# Mutating a minibinder against a bacterial DUF5655 protein

The target was a bacterial DUF5655 domain-containing protein, whose sequence here may represent a single domain. Its binding site centred on a helical surface mixing aromatic, small and polar side chains, approached by a 68-residue minibinder.

Target sequence: MSFQAYLDTIREKTGLGPDDFRRIAAERGLTQHADILAWAKGELGLGHGHANAIAAVLKQAATGGPSSDDDKLAAHFSGNKAAWRTAFDALAADVTAFGGDVEFAPAQSYINLNRGKKKFGIVQIGVERMDVGIKLKGYDPGERLEAAGSWNTMVTHRVRVTAGAQVDKELLGWLRAAYDAA

Starting binder: GEEELADMTEDDLLAEARALSDEALERRVNRYWEKVERGEIDLGPLSALFPAFLAALHEYMKRQAAAQ

Folding the sequences together gives this model.
């Protein structure tokens, strides 16, 4: 059954459409999935499938967060993580210089370092440190260039940056090697 | 692959959805919706396919509103 057919049935049964869902949810503070379903089932008399359709409409409306790469990137530095922005910018400037095919692609939990379509590293911003994941197949782990282990399966190694000064020639050298190998 | 989808940003997913024709976008929304109906995508907890569904649905709803 099409998604639109669910919305059409909801309108036939309740007189409500997507704008009404948003208005009522705002008025009643319906932000959690379970609260949305309870409202749709209890007050509107809808079945589970139609209640889920309302939940989907409300969840996609909330997809109005940051809409640009700059906004998505900025979100990684929210709150107590903001202190890492200067260190990240310094790293990014040097990595950008590796080549015109460098791309920073913010994901949900980390920032991808890509050469074209190929990932060569990641950056994860925490409160206490900046973790740099690096794709360096064949390199032996050491104290600073540690094995990624279970931390992230898309990279082979991790460097923990606990101060901005640690964005240095050694770290950039490993990132350069990963970029070249990508 | 699964890795690339898990790494895509919300903006990448929205841009992909914006590039679809009306017909392709509707088919995409309905394919995801069928997975929701079957319980393969849970709208409560986040899953690997959930952000892709929301991005497609967001663009679909935006086009429907513009056609009013």
């Amino acid at each position: 059954m099409s998604f639109q057919a669910y919305l059409d049935t909801i309108r036939e049964k309740t007189g409500l459409g997507p704008d009404d869902f948003r208005r009522i949810a705002a008025e009643r503070g319906l932000t959690q999935h379970a609260d949305i379903l309870a409202w749709a089932k209890g007050e509107l008399g809808l079945g589970h499938g139609h209640a889920n359709a309302i939940a989907a409409v409300l969840k996609q409306a909330a997809t109005g967060g940051p809409s640009s790469d700059d906004d998505k990137l900025a979100a990684h530095f929210s709150g107590n993580k903001a202190a890492w922005r200067t260190a990240f910018d310094a790293l990014a400037a040097d990595v950008t210089a590796f080549g015109g095919d460098v791309e920073f692609a913010p994901a949900q939990s980390y920032i991808n370092l890509n050469r074209g379509k190929k990932k060569f590293g990641i950056v994860q911003i925490g409160v206490e440190r900046m973790d740099v994941g690096i794709k360096l197949k064949g390199y032996d782990p050491g104290e600073r260039l540690e094995a990624a282990g279970s931390w992230n399966t898309m990279v082979t190694h991790r460097v923990r940056v606990t101060a901005g000064a640690q964005v240095d020639k050694e770290l950039l050298g490993w990132l350069r090697a990963a970029y070249d190998a990508a | 692959g699964e890795e690339e989808l898990a790494d895509m940003t919300e903006d990448d997913l929205l841009a992909e959805a914006r590039a679809l024709s009306d017909e392709a976008l509707e088919r995409r929304v309905n394919r995801y919706w069928e997975k929701v109906e079957r319980g393969e995508i849970d709208l409560g907890p986040l899953s690997a396919l959930f952000p892709a569904f929301l991005a497609a649905l967001h663009e679909y709803m935006k086009r429907q509103a513009a056609a009013q």

All structures and binding outcomes here were computed, and none was checked by experiment. In each round, a script mutated the best design so far, called the template.

## Round 1: His58Gln/Tyr60Trp

In the binder's fourth helix, His58 hydrogen-bonded to target Gln60, and Tyr60 to target Gln4. Incorporating His58Gln/Tyr60Trp was predicted to leave affinity about the same, so the template stayed.

Gln58 kept a hydrogen bond to the target's Gln60 backbone, while Trp60 lay against target Phe3, Gln4 and Leu7. Added packing may have offset the lost hydrogen bonds.

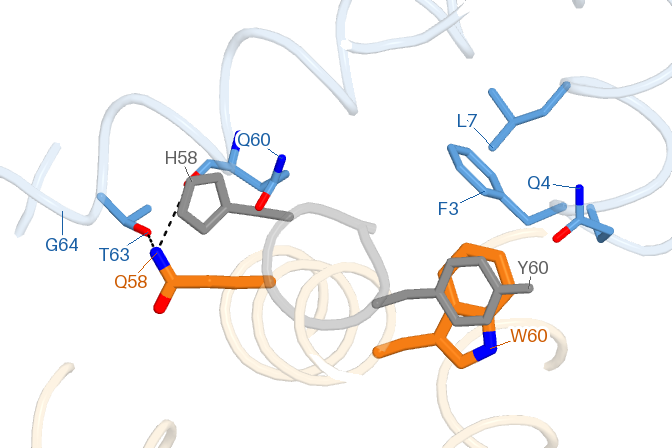
His58Gln/Tyr60Trp near target Phe3, Gln4 and Gln60, with old side chains gray, new ones orange and target residues blue. The close-ups each come from a single predicted structure, whose polar contacts are dashed; the text follows the consensus of the predictions, so the two can differ.

## Round 2: Leu46Phe/Phe50Asp

Binder loop residue Leu46 had no steady target contact, while Phe50, in helix 4, rested on target Lys59. Versus the template, Leu46Phe/Phe50Asp was predicted to bind far worse and was dropped.

The variant could not be placed reliably. Losing the ring against the lysine might have mattered, but either mutation could have been responsible.

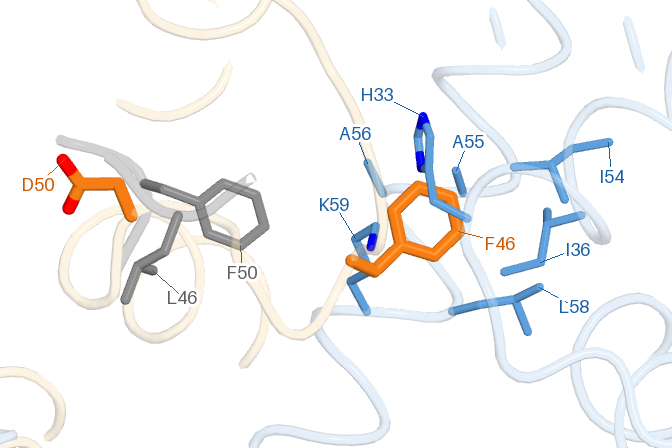
Leu46Phe/Phe50Asp overlaid on the template's pose, near target His33, Ala56 and Lys59.

## Round 3: Leu57Asn/His58Gln

Leu57, in binder helix 4, nestled among target Phe3, Ala56 and Gln60, beside His58 and its hydrogen bonds. In predicted binding, Leu57Asn/His58Gln was a large step backward.

No dependable pose emerged. Since His58Gln had been tolerated in round 1, the likelier cause was putting polar asparagine into a greasy contact.

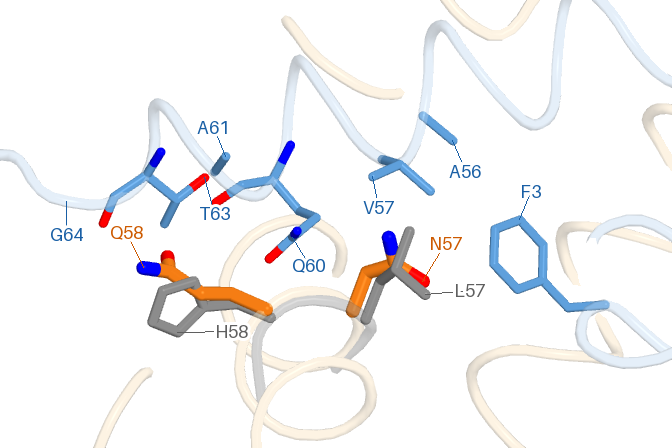
Leu57Asn/His58Gln overlaid on the template's pose, near target Phe3, Ala56 and Gln60.

## Round 4: Glu37Lys/Leu43Ile

Glu37, in binder helix 3, hydrogen-bonded to target Tyr6, and loop residue Leu43 touched target His33, Asn52 and Ala56. With Glu37Lys/Leu43Ile applied, modelled binding stayed flat, and the template was retained.

Lys37 leaned on target Tyr6 and bonded to the Met1 backbone. Ile43 met target His33 and Lys59, and binder Leu46 reached target Asn152. These contacts apparently made an even trade.

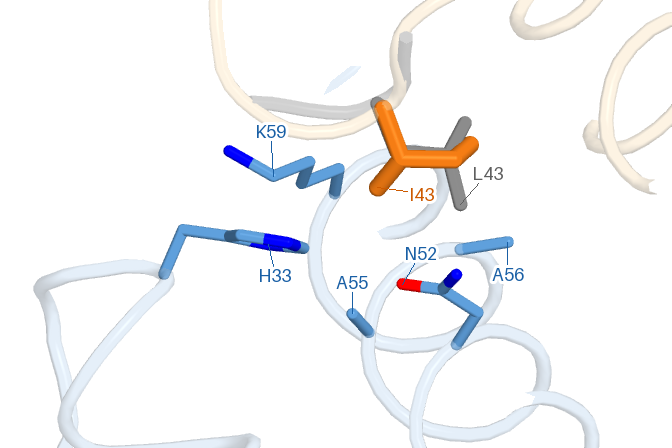
Leu43Ile beside target His33, Asn52, Ala56 and Lys59.

## Round 5: Asp11Gln/Trp33Met

Asp11, in binder helix 2, sat near the like-charged target Asp69. Trp33, in helix 3, covered target Phe3, Tyr6, Asn52 and Ala53. The Asp11Gln/Trp33Met variant's predicted affinity sank below the template's.

Gln11 had no steady partner, Met33 touched the same residues as tryptophan, and binder Val36 gained target Asn52. Flexible methionine perhaps filled the space less well than a broad ring, outweighing any relief from charge repulsion.

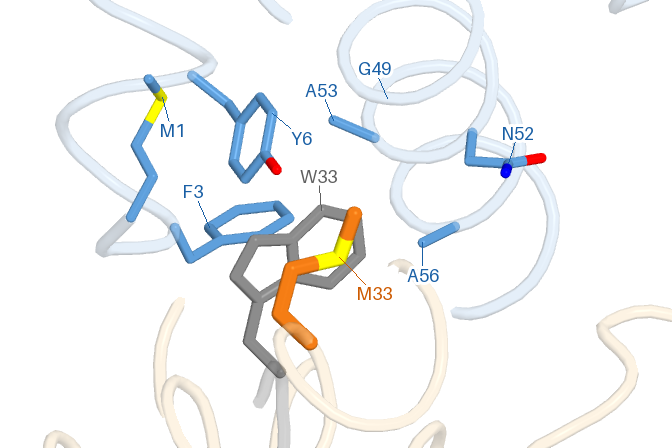
Trp33Met among target Phe3, Tyr6, Asn52 and Ala53.

## Round 6: Leu54Phe/Leu57Phe

Along binder helix 4, Leu54 lay against target Lys59 and Gln60, and Leu57 against target Phe3, Ala56 and Gln60. Incorporating Leu54Phe/Leu57Phe was predicted to reduce affinity sharply.

Phe57 added target Val57, but Phe54 kept only Lys59. The pose shifted, separating binder Val29, Phe50 and Phe53 from their partners. The added bulk may have prevented the helix from seating closely.

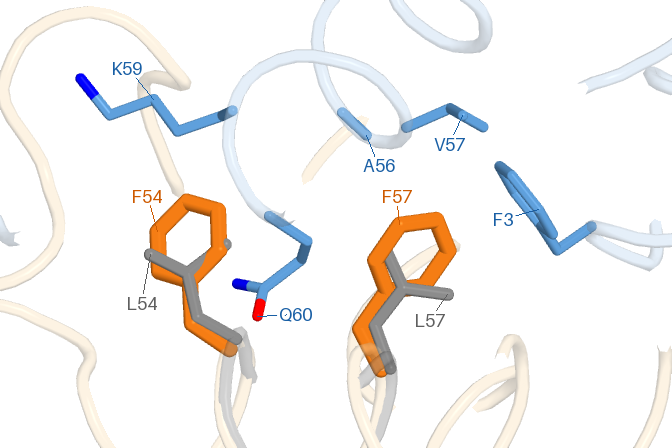
Leu54Phe/Leu57Phe with target Phe3, Ala56, Val57, Lys59 and Gln60.

## Round 7: Trp33Ile/Met61Thr

Binder Trp33 covered the patch around target Phe3 and Tyr6, while Met61, in helix 4, touched target Leu7, Pro18 and Gln60. Compared with the template, Trp33Ile/Met61Thr was expected to bind far worse.

Its placement was uncertain. Both replacements are shorter and branch near the backbone, so they plausibly lacked reach and suited their helices less well.

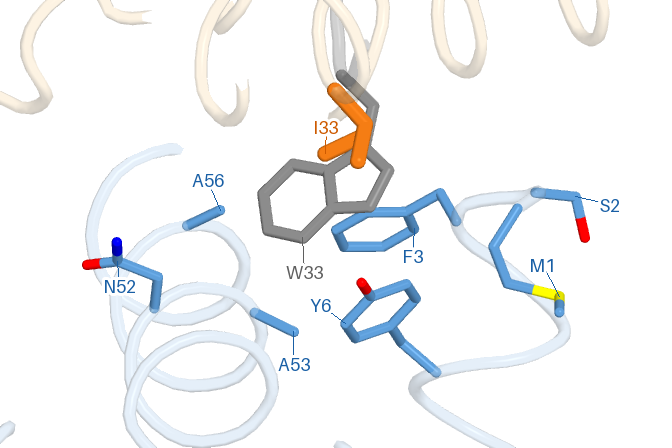
Trp33Ile overlaid on the template's pose, near target Phe3, Tyr6 and Asn52.

## Round 8: Pro45Gln/Pro51Asp

Neither Pro45, in the binder's loop, nor Pro51, in helix 4, touched the target consistently. In predicted binding, Pro45Gln/Pro51Asp was an improvement, and it became the template.

Gln45 met target Ser150, and Asp51 hydrogen-bonded to target Tyr110. Elsewhere, binder Glu2 bonded to target Thr153, and binder Glu10 to the target's Gly64 backbone. The new polar contacts, or a backbone freed from proline, could explain the gain.

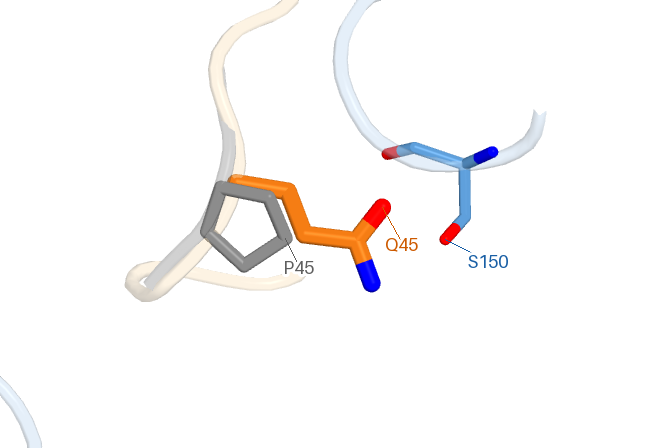
Pro45Gln beside target Ser150.

## Round 9: Ser47Phe/Asp51Phe

Binder loop residue Ser47 only grazed target Thr153 and Met154, while Asp51 held its new bond to target Tyr110. With Ser47Phe/Asp51Phe applied, computed binding fell steeply.

No convincing arrangement was found. Phenylalanine cannot replace aspartate's hydrogen bond, and two large rings may also have crowded the target's loops.

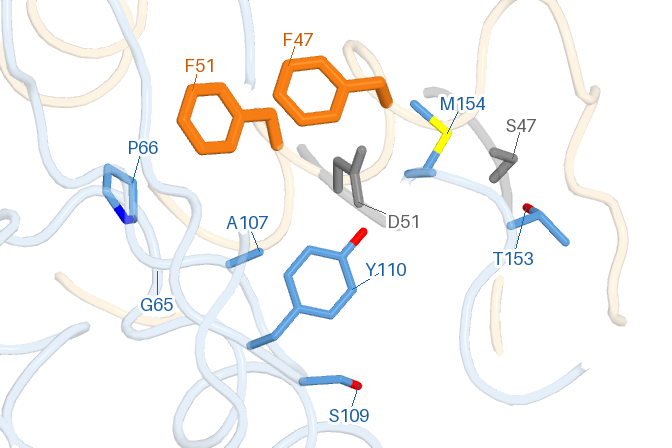
Ser47Phe/Asp51Phe near target Tyr110, Thr153 and Met154.

## Round 10: Leu43Gln/Leu54Lys

Binder Leu43 now touched target Asn52 and Ala56, and Leu54 still lay along target Lys59 and Gln60. The Leu43Gln/Leu54Lys variant's expected affinity dropped far below the template's.

The pose was too uncertain to read contacts from. Both mutations made hydrophobic contact points polar, and the new lysine might have repelled target Lys59.

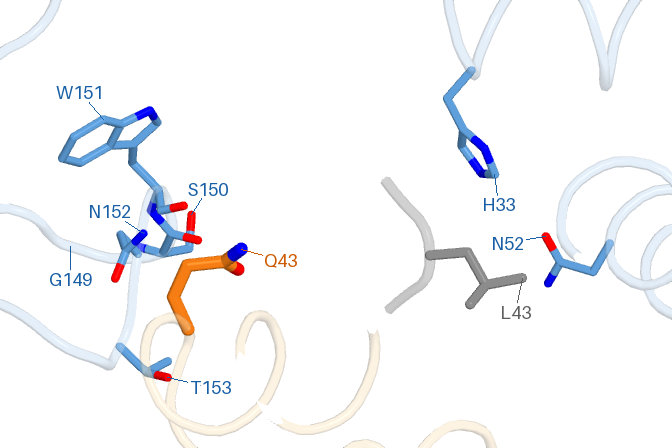
Leu43Gln overlaid on the template's pose, near target His33, Asn52 and Asn152.

## Round 11: Leu46Pro/Phe50Lys

In this template, binder Leu46 contacted target Ser109, Tyr110, Gln124 and Asn152, while Phe50 rested on target Lys59. Incorporating Leu46Pro/Phe50Lys was predicted to boost affinity, and both mutations were carried forward.

Pro46 sat against target Tyr110, and Lys50 hydrogen-bonded to target Ser109. Binder Leu43 picked up target Lys59, while Gln45 let go of target Ser150. Proline may have steadied the loop as lysine supplied polar reach, though their contributions could not be separated.

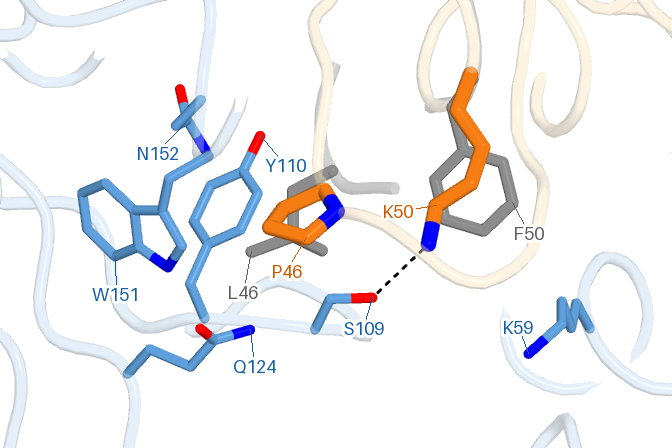
Leu46Pro/Phe50Lys with target Lys59, Ser109 and Tyr110.

## Round 12: Glu10Arg/Phe53Trp

Glu10, in binder helix 2, touched target Thr63 and formed a salt bridge with Lys72. Phe53, in helix 4, covered target Ala56. Versus the template, Glu10Arg/Phe53Trp was predicted to bind about equally well and was not adopted.

In a shifted pose, Arg10 bonded to the target backbone at Thr63, Pro66 and Ser67, and Trp53 added target Phe3. New hydrogen bonds, including some from binder Ala6 and Asp7, seemingly balanced the lost salt bridge and some lost packing.

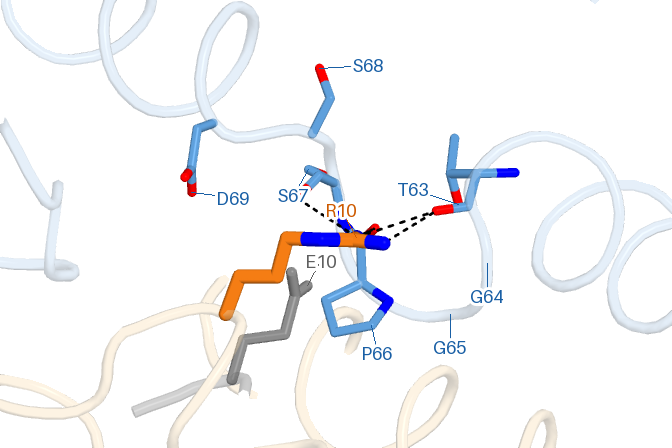
Glu10Arg beside target Thr63, Pro66 and Ser67.

## Round 13: Pro46Leu/Asp51Pro

Binder Pro46 and Asp51 both engaged target Tyr110, and Pro46Leu/Asp51Pro restored their starting identities. In modelled binding, this was a step backward.

Neither restored residue held a steady contact, although binder Val29 and Met61 regained target Phe3 and Leu7, respectively. Releasing Tyr110 was the likely cost.

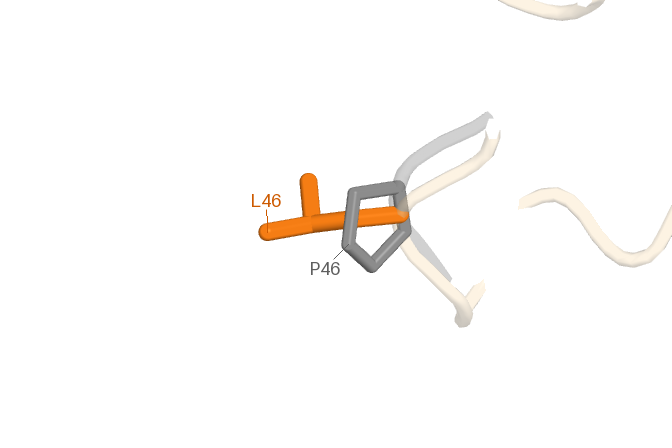
Pro46Leu, with no target residue near enough to be drawn.

## Round 14: Glu16Arg/Leu54Tyr

Glu16, in binder helix 2, had no regular target partner, whereas Leu54 touched target Lys59 and Gln60. With Glu16Arg/Leu54Tyr applied, predicted binding held level, and the template stayed.

Arg16 remained unengaged. Tyr54 added target Ala56 and Gln108, while binder Leu43 lost target Ala56 and Lys59. A ring could evidently fit at position 54, hinting that Leu57Phe, or the pairing of rings, caused the trouble on round 6's earlier template.

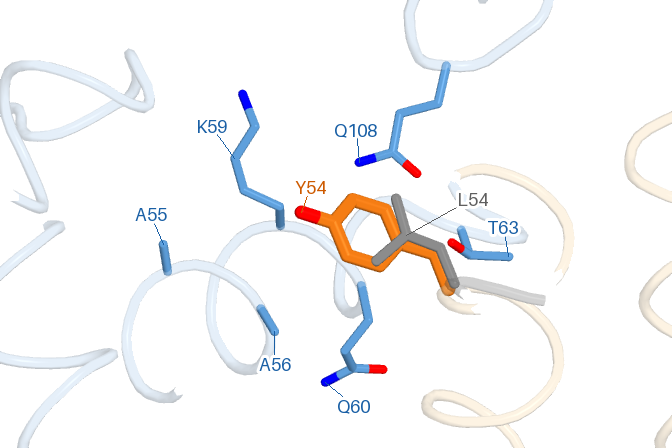
Leu54Tyr among target Ala56, Lys59, Gln60 and Gln108.

## Round 15: Asn30Met/Ala48Ser

Asn30, in binder helix 3, touched target Ser2 and hydrogen-bonded to the Phe3 backbone. Ala48, in helix 4, met target Met154. The Asn30Met/Ala48Ser variant's computed affinity fell below the template's.

Both replacements kept those neighbours, but the backbone bond vanished. Binder Glu37 also lost its packing against target Tyr6, and binder Tyr60 its bond to target Gln4. Asparagine's amide may have helped align this whole edge.

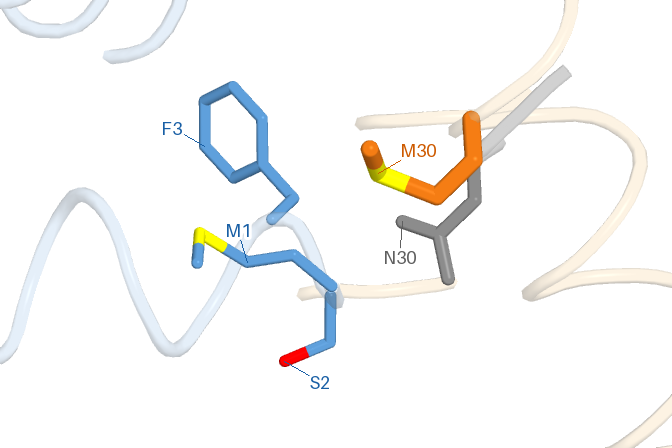
Asn30Met beside target Met1, Ser2 and Phe3.

## Round 16: Ala6Trp/Phe53Arg

Ala6, in binder helix 1, touched target Met154 and bonded through its backbone to target Lys119. Binder Phe53 covered target Ala56. Incorporating Ala6Trp/Phe53Arg was predicted to reduce affinity greatly.

Trp6 found no steady partner, and Arg53 only brushed Ala56, which binder Trp33 now reached. Tryptophan was perhaps too large for alanine's place, and charged arginine a poor cover for a methyl group.

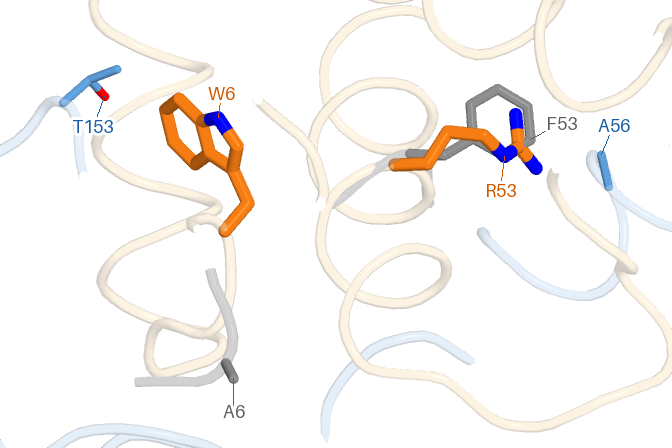
Ala6Trp/Phe53Arg with target Ala56 and Thr153.

## The final design: Pro45Gln/Leu46Pro/Phe50Lys/Pro51Asp

The best design came from round 11 and included the mutations from round 8. It was predicted to bind far better than the start, with a confidently modelled interface.

Final binder: GEEELADMTEDDLLAEARALSDEALERRVNRYWEKVERGEIDLGQPSALKDAFLAALHEYMKRQAAAQ

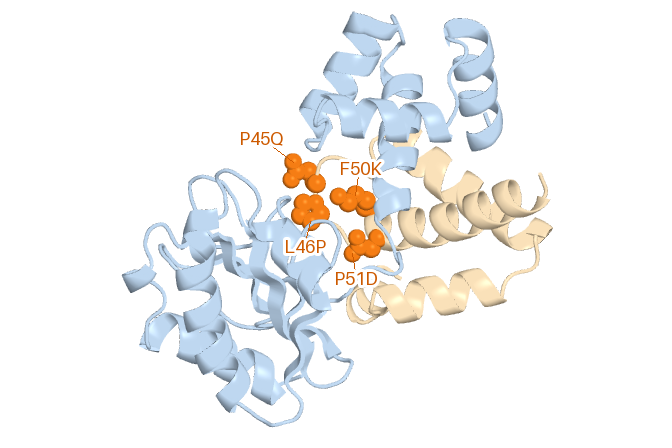
The final complex, with the target pale blue, the binder pale orange and the mutated side chains as orange spheres.

## What this target wants from a binder

The predictions favored a hydrophobic core over target Phe3, Tyr6, Ala56 and Gln60. On the binder, that meant a broad ring at Trp33, leucine at 57 and a long side chain at Met61. There was more latitude nearby, with leucine or isoleucine at 43, phenylalanine or tryptophan at 53, and leucine or tyrosine at 54.

Around that core, they favored well-placed polar groups: binder Asn30 against the target's Phe3 backbone, and binder Lys50 and Asp51, alongside Pro46, against target Ser109 and Tyr110. Small binder residues Ala6 and Ala48 fitted beside target Met154, while acidic Glu3, Asp7 and Glu10 paired with target lysines.

The predictions disfavored making the core polar, shrinking Trp33, enlarging binder positions 54 and 57 together, and giving up the contacts with target Tyr110. Variants with big rings at binder positions 6, 46, 47 or 51 also fared poorly. Because every round changed two residues, each single-position preference remains an inference.